An arginine on a β-strand marks the site studied here, with aromatic side chains to one side and a cluster of charges to the other. The target is a NIPSNAP family protein from a Planococcus species, and the binder is a nanobody. All structures and binding outcomes here are computed, and none has been tested experimentally.

Target sequence: MIYRRKTYRLNPVYLILFNKHFNRSLLPAQQKYGAHLIGSWMAAEAKDSVEVFAIWQYASMEEYQQIEQQVRNDREHMERVETGINLSAQERKLTTSF

Starting nanobody: QVQLQESGGGLVQAGGSLRLSCAASGGTFSRYTFGWFRQAPGKEREFVAASPGPDGLTYYADSVRGRFTISRDNAKNTVYLEMNSLKPEDTAVYYCAARRFGIVISEDEDDYDFWGQGTQVTVSS

Backbone model:
């Protein structure tokens, strides 16, 4: 058994957008290939930033590497989908304005 | 798919400065978080700095905070790493990397899908 911590840092104004992205995209993509989420947490804020971290459980380093490769392959395909259609009109306008 | 090409590495004396460039092509520059990683001989690759697309948030490894500055030029689709007060411990191959969803910074190299070939920085005593 091994555990991996994934830490994300972002401006708090995007926390709602991040949570939607995590629950609708990141989490399902990992779970599709058998990754096990132990939980996710938000750490105390620093100036203009917040940490969100997730802890994942894998049977072995080999299992981790196999799952990550499969998820990465899907992310290459998902880039086409997400640039076009996976955000609300408000979220798309915000993303496009940047 | 974005493609990345680093430049600007070289030999510099301790206390000196160097600016690395990372030219990005083949994607929508503003939709990526860009990061810099480095790998010294015999060590694991480590996070140096990252900048998301939209909001100017930057994050630095503790070892470089205050000495290095990451920035981006959207008109040139280029990311920079300005390195000041360089130390021999900064000697490494420096890699530019990009990940999708440009509102999030990550220190985990496994979250970055696109990588440059690297540029050598050597800091002499």
């Amino acid at each position: 058994m091994i555990y991996r911590r994934k830490t994300y840092r972002l401006n708090p104004v995007y926390l709602i957008l991040f949570n939607k992205h995590f629950n609708r995209s990141l989490l399902p993509a990992q779970q599709k290939y058998g990754a096990h989420l132990i939980g996710s947490w938000m750490a105390a804020e620093a100036k203009d930033s917040v940490e969100v971290f997730a802890i994942w459980q894998y049977a072995s380093m080999e299992e981790y590497q196999q799952i990550e490769q499969q998820v990465r392959n899907d992310r290459e395909h998902m880039e086409r989908v997400e640039t076009g259609i996976n955000l609300s009109a408000q979220e798309r306008k915000l993303t496009t304005s940047f | 798919q974005v493609q990345l090409q680093e430049s600007g590495g070289g030999l510099v004396q301790a206390g000196g400065s160097l600016r690395l460039s990372c030219a990005a092509s083949g994607g929508t520059f503003s939709r990526y978080t860009f990061g810099w990683f480095r790998q010294a001989p015999g060590k694991e690759r480590e996070f140096v700095a990252a900048s998301p697309g939209p909001d100017g948030l930057t994050y630095y490894a503790d070892s470089v905070r205050g000495r290095f500055t990451i920035s981006r030029d959207n008109a040139k689709n280029t990311v920079y790493l300005e390195m000041n007060s360089l130390k021999p411990e900064d000697t490494a191959v420096y890699y530019c990397a990009a990940r999708r969803f440009g509102i999030v910074i990550s220190e985990d190299e496994d979250d970055y899908d696109f990588w440059g070939q690297g540029t050598q920085v050597t800091v002499s005593s």

Numbering is sequential along each chain, without an antibody scheme. Mutations are always in the binder, and each variant is built on and compared with the running best.

Say we engineer E107G and D113S into the binder's CDR3 loop, where Glu107 forms a salt bridge with target Arg9, and Asp113 with target Arg72 and Arg75. Gain, loss, or no real change in binding?

Result: A predicted loss, so the starting design stays. The variant cannot be placed reliably on the target, perhaps because two charge pairings go at once.

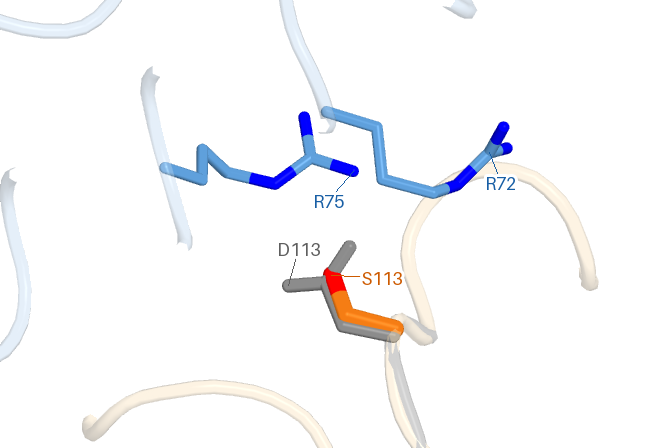
D113S near target Arg72 and Arg75, overlaid on the earlier pose, with the old side chain gray, the new one orange and target residues blue. The close-ups each come from a single predicted structure, whose polar contacts are dashed; the text follows the consensus of the predictions, so the two can differ.

In CDR2, Pro54 grazes target Tyr14, while Tyr59 packs and hydrogen-bonds with target Arg9. In CDR3, Ile103 rests on target Tyr14 and Leu17. Is the P54V, Y59W, I103F variant predicted to strengthen or weaken binding?

Result: Predicted to strengthen it, making this the running best. Val54 packs against Tyr14, Trp59 lies on Arg9 without the hydrogen bond, and Phe103 also reaches target Phe18. Fuller nonpolar contact probably helps, though no single mutation can be credited.

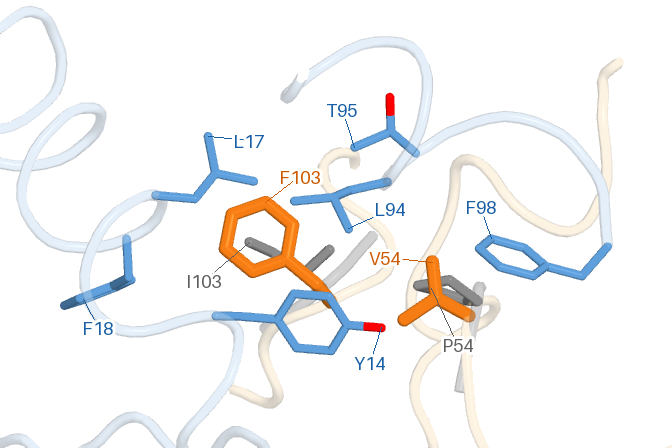
I103F and P54V with target Tyr14, Leu17 and Phe18.

Arg31 in CDR1 brushes target Thr95 and Thr96, and Phe101 in CDR3 packs against target His21. Do R31L and F101Y reduce the binder's affinity?

Result: Yes, predicted affinity decreases, and both are dropped. Leu31 makes no lasting contact and Tyr101 still meets His21, changes too small to explain the loss.

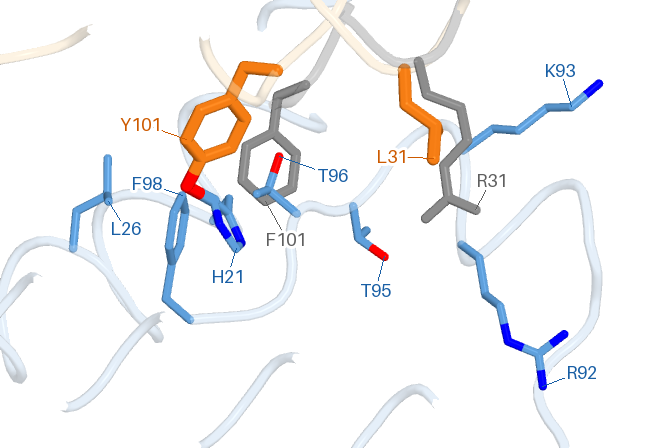
F101Y and R31L with target His21, Thr95 and Thr96.

In CDR3, Arg100 packs and forms a salt bridge with target Glu79, while Val104 sits against target Tyr8 and Phe18. How do R100F and V104A affect affinity?

Result: Predicted affinity decreases, so the running best stands. Phe100 touches Glu79 but cannot pair with its charge, and little Ala104 only skims the strand. Either change could be responsible.

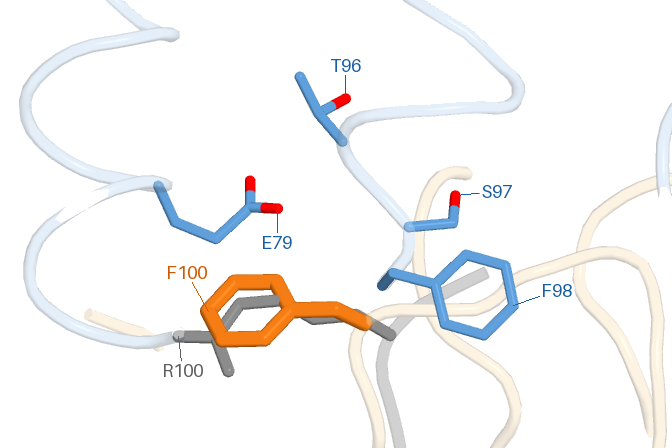
R100F beside target Glu79.

The binder's Phe101 contacts target His21, and its Asp110 has a salt bridge to target Arg4 and a hydrogen bond to target Tyr64. Do F101L and D110N reduce binding?

Result: No, they increase it in the model, and both carry forward. Leu101 keeps His21 and adds target Phe98. Asn110 gives up the salt bridge but hydrogen-bonds to target Tyr64, Arg72 and, through backbone, Arg75. It also packs on target Glu68, a neighbor that plausibly suits a neutral amide better than an acid.

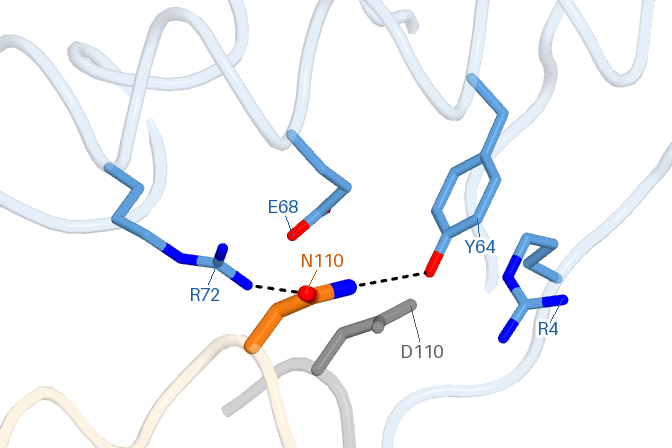
D110N among target Arg4, Tyr64, Glu68 and Arg72.

Say we introduce G102P and E107D into CDR3, where Gly102 has no stable contact and Glu107 pairs with target Arg9. Gain, loss, or no real change?

Result: A predicted gain, giving a new running best. The shorter Asp107 loses the salt bridge and just grazes target Thr7, which binder Trp59 now packs against. Pro102 stays clear of the target, so any benefit may come from stiffening the loop.

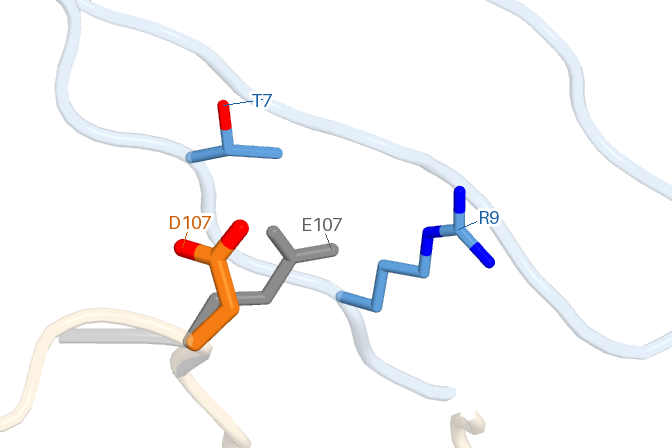
E107D with target Thr7 and Arg9.

Leu57 in CDR2 packs against target Leu10. In CDR3, Ser106 skims target Thr7 and Tyr8, and Asn110 hydrogen-bonds to target Tyr64 and Arg72. Is the L57A, S106A, N110Y variant predicted to strengthen or weaken binding?

Result: Predicted to weaken it, and it is set aside. Ala57 loses Leu10, while Tyr110 trades those hydrogen bonds for packing. Ala106 settles onto Tyr8, but apparently that does not compensate.

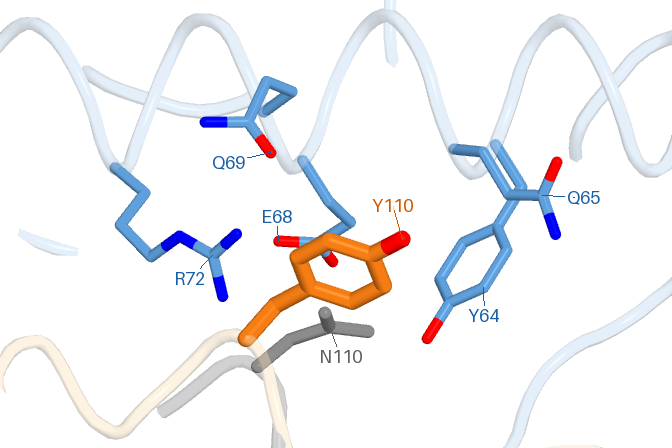
N110Y with target Tyr64, Glu68 and Arg72.

Within CDR3, Leu101 meets target His21, Pro102 has no steady partner, and Asp113 forms a salt bridge with target Arg75. Do L101F, P102F and D113E reduce affinity?

Result: Yes, predicted affinity falls sharply, and none is kept. Phe101 retains His21 and Phe102 reaches target Thr95, but the longer Glu113 loses Arg75 and approaches target Glu79. Repulsion between the acids and a looser loop are both plausible costs.

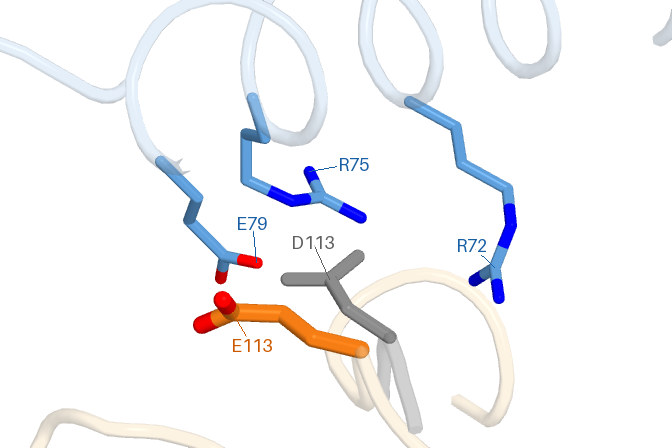
D113E with target Arg72, Arg75 and Glu79.

In CDR2, Leu57 covers target Leu10, and Trp59 spans target Thr7 and Arg9. What do L57A and W59F do to affinity?

Result: Computed affinity decreases, leaving the running best unchanged. Phe59 holds only Arg9, and both Ala57 and the binder's Val104 lose Leu10. The smaller side chains probably leave the strand less well covered.

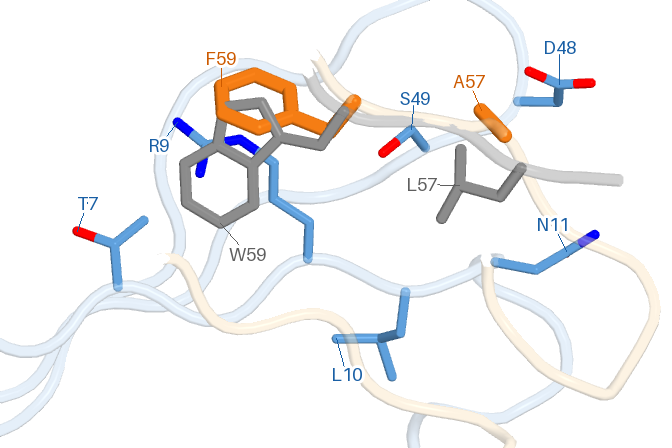
L57A and W59F with target Thr7, Arg9 and Leu10.

The binder's Val54 packs on target Tyr14, Arg100 pairs with target Glu79 and Glu82, and Ile105 lies on target Arg9, their backbones hydrogen-bonded. Do V54Q, R100Q and I105H reduce binding?

Result: Yes, predicted binding drops steeply, and the variant is discarded. No dependable pose emerges. Making two nonpolar contacts polar while removing a paired charge may be too much together.

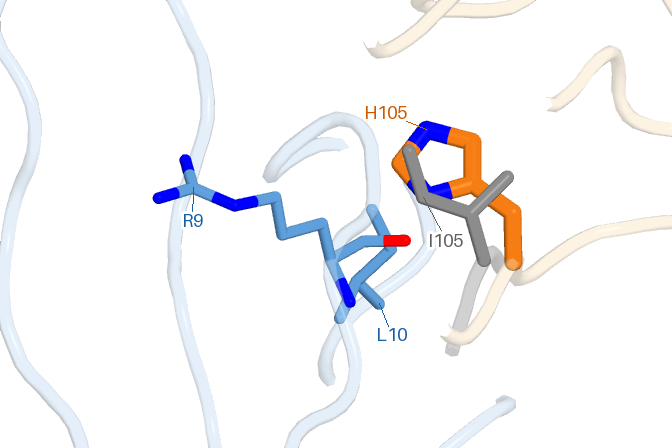
I105H beside target Arg9 and Leu10.

Say we make D55W and F103L. Asp55 in CDR2 lightly touches target Asn11 and Tyr14, while Phe103 in CDR3 nestles among target Tyr14, Leu17, Phe18 and His21. Gain, loss, or no real change?

Result: A large predicted loss, so neither stays. The pose is too uncertain to show contacts. Tryptophan might crowd the interface, or leucine might underfill the aromatic patch.

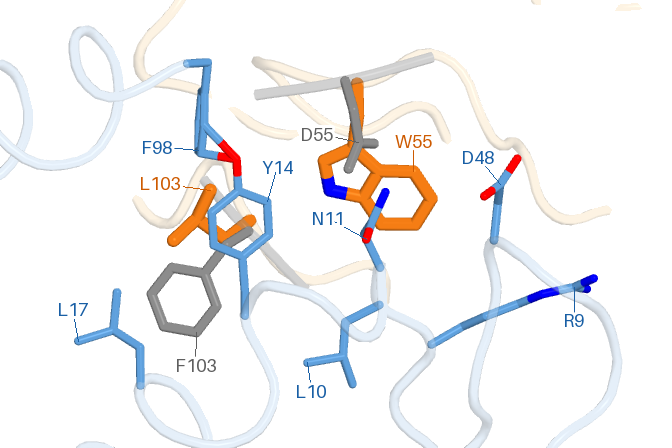
F103L and D55W with target Asn11, Tyr14 and Leu17.

In CDR3, Arg99 presses against the equally positive target Arg75, and Ile105 has packing and a backbone bond with target Arg9. Is the R99D, I105M variant predicted to strengthen or weaken binding?

Result: Predicted to strengthen it, and it becomes the running best. Asp99 has no steady target contact, so its likely contribution is relief from repulsion. Met105 preserves both links to Arg9, while binder Trp59 and Ser106 gain packing on target Tyr8.

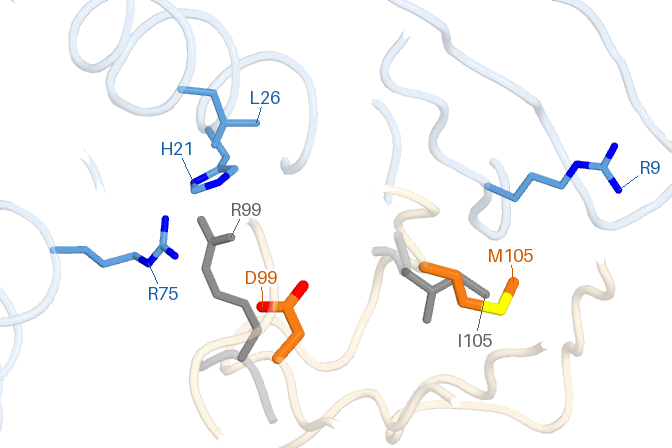
I105M and R99D with target Arg9 and Arg75.

The binder's Val54 touches target Tyr14, Phe103 covers target Tyr14, Leu17 and Phe18, and Val104 contacts target Tyr8, Leu10 and Phe18. Do V54G, F103G and V104L reduce affinity?

Result: Yes, modelled affinity decreases greatly, and the running best remains. Leu104 keeps the same partners, but the glycines give up their packing and the binder shifts position. Lost nonpolar bulk is the likely cause.

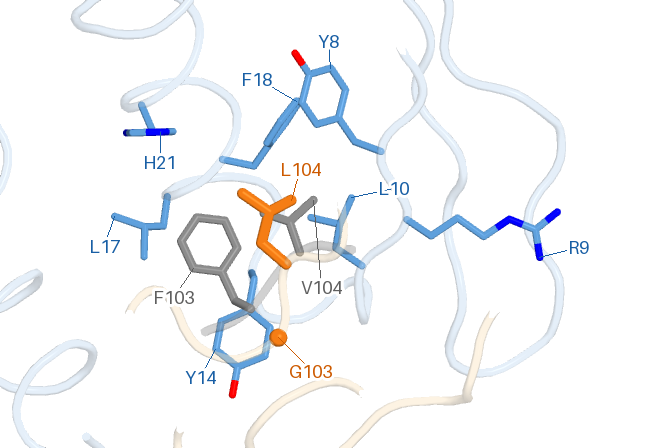
V104L and F103G with target Tyr8, Leu10, Tyr14 and Phe18.

The binder's Trp59 spans target Thr7, Tyr8 and Arg9, Met105 lies along Arg9, and Glu109 grazes target Arg72. How do W59Y, M105I and E109A affect affinity?

Result: Predicted affinity decreases, and all three are dropped. Tyr59 regains a hydrogen bond to Arg9 but contacts only that residue. Ile105 keeps the backbone bond without the packing, and Ala109 still grazes Arg72. Broad coverage of the strand seems worth more than that extra bond.

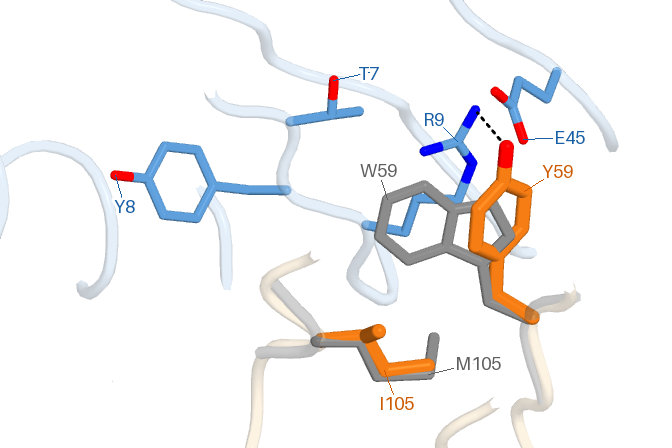
W59Y and M105I with target Thr7, Tyr8 and Arg9.

The binder's Val54 rests on target Tyr14, and its Val104 fits among target Tyr8, Leu10 and Phe18. Do V54W and V104Q reduce binding?

Result: Yes, by a wide margin in the prediction, so both valines stay. The pose moves, Trp54 lands on target Arg9, Leu10 and Asn11, and Gln104 makes only glancing contacts. The ring may be too bulky, and the amide too polar for its hydrophobic surroundings.

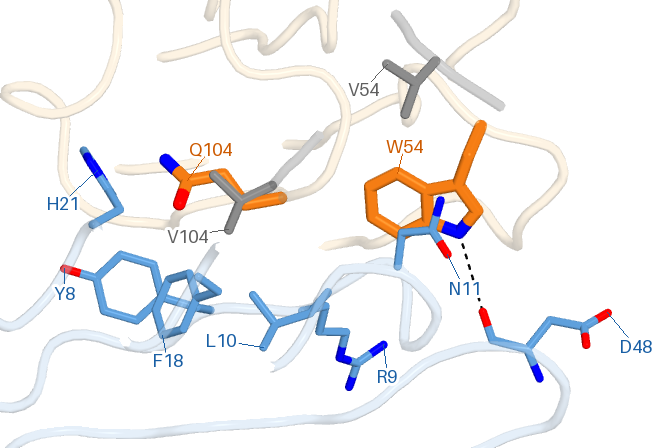
V104Q and V54W with target Tyr8, Leu10, Asn11 and Phe18.

Say we put R100Y and S106D into CDR3, where Arg100 pairs with target Glu79 and Ser106 packs against target Tyr8. Gain, loss, or no real change?

Result: A large predicted loss, and neither is adopted. Tyr100 hardly reaches Glu79. Asp106 stays on Tyr8, but binder Trp59 loses that contact and binder Asp107 loses a hydrogen bond to target Thr7. The missing salt bridge and a disturbed strand interface may both contribute.

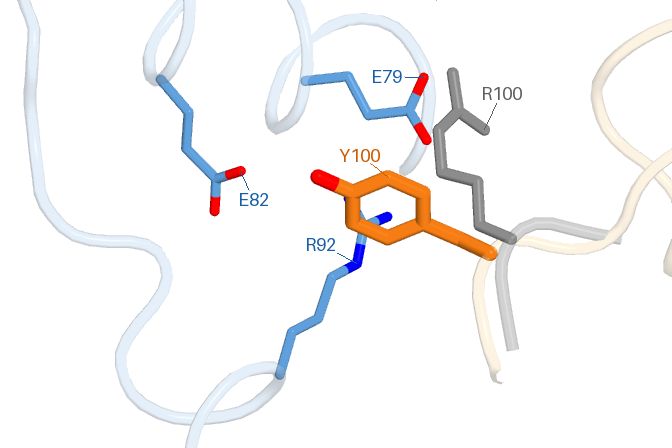
R100Y with target Glu79 and Glu82.

The best design overall is the R99D, I105M variant, which also carries P54V, Y59W, F101L, G102P, I103F, E107D and D110N. It is predicted to bind far better than the start, with a confidently modelled interface.

Final nanobody: QVQLQESGGGLVQAGGSLRLSCAASGGTFSRYTFGWFRQAPGKEREFVAASPGVDGLTWYADSVRGRFTISRDNAKNTVYLEMNSLKPEDTAVYYCAADRLPFVMSDDENDYDFWGQGTQVTVSS

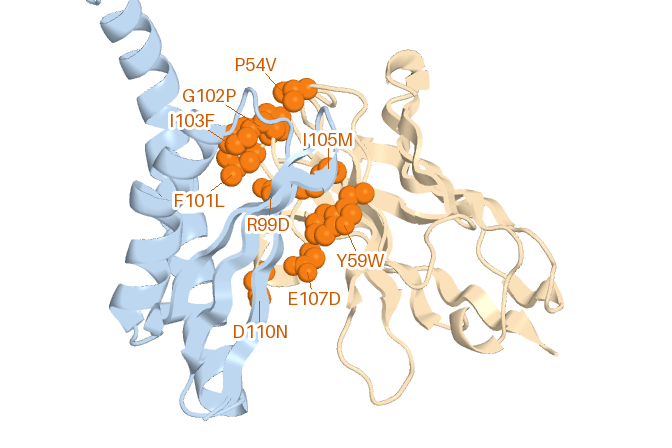
The final complex, with the target pale blue, the binder pale orange and side chains that differ from the start as orange spheres.

Because mutations always came in groups, preferences at single positions are inferences. Along the target strand from Thr7 to Leu10, the predictions favor broad coverage by binder Leu57, Trp59 and Met105, with backbone hydrogen bonds from positions 105 and 107. Against target Tyr8, Tyr14, Leu17, Phe18 and His21, they favor an aromatic ring at binder position 103 and moderate aliphatic side chains at 54, 101 and 104, with proline at 102 in the loop.

On the charged side, they favor binder Arg100 opposite target Glu79, a short acid at 113 opposite target Arg75, and a neutral amide at 110 beside target Glu68. Avoid a positive charge at binder position 99, losing the arginine at 100, shrinking 57, 59 or 103, and putting polar or tiny side chains into the hydrophobic patch.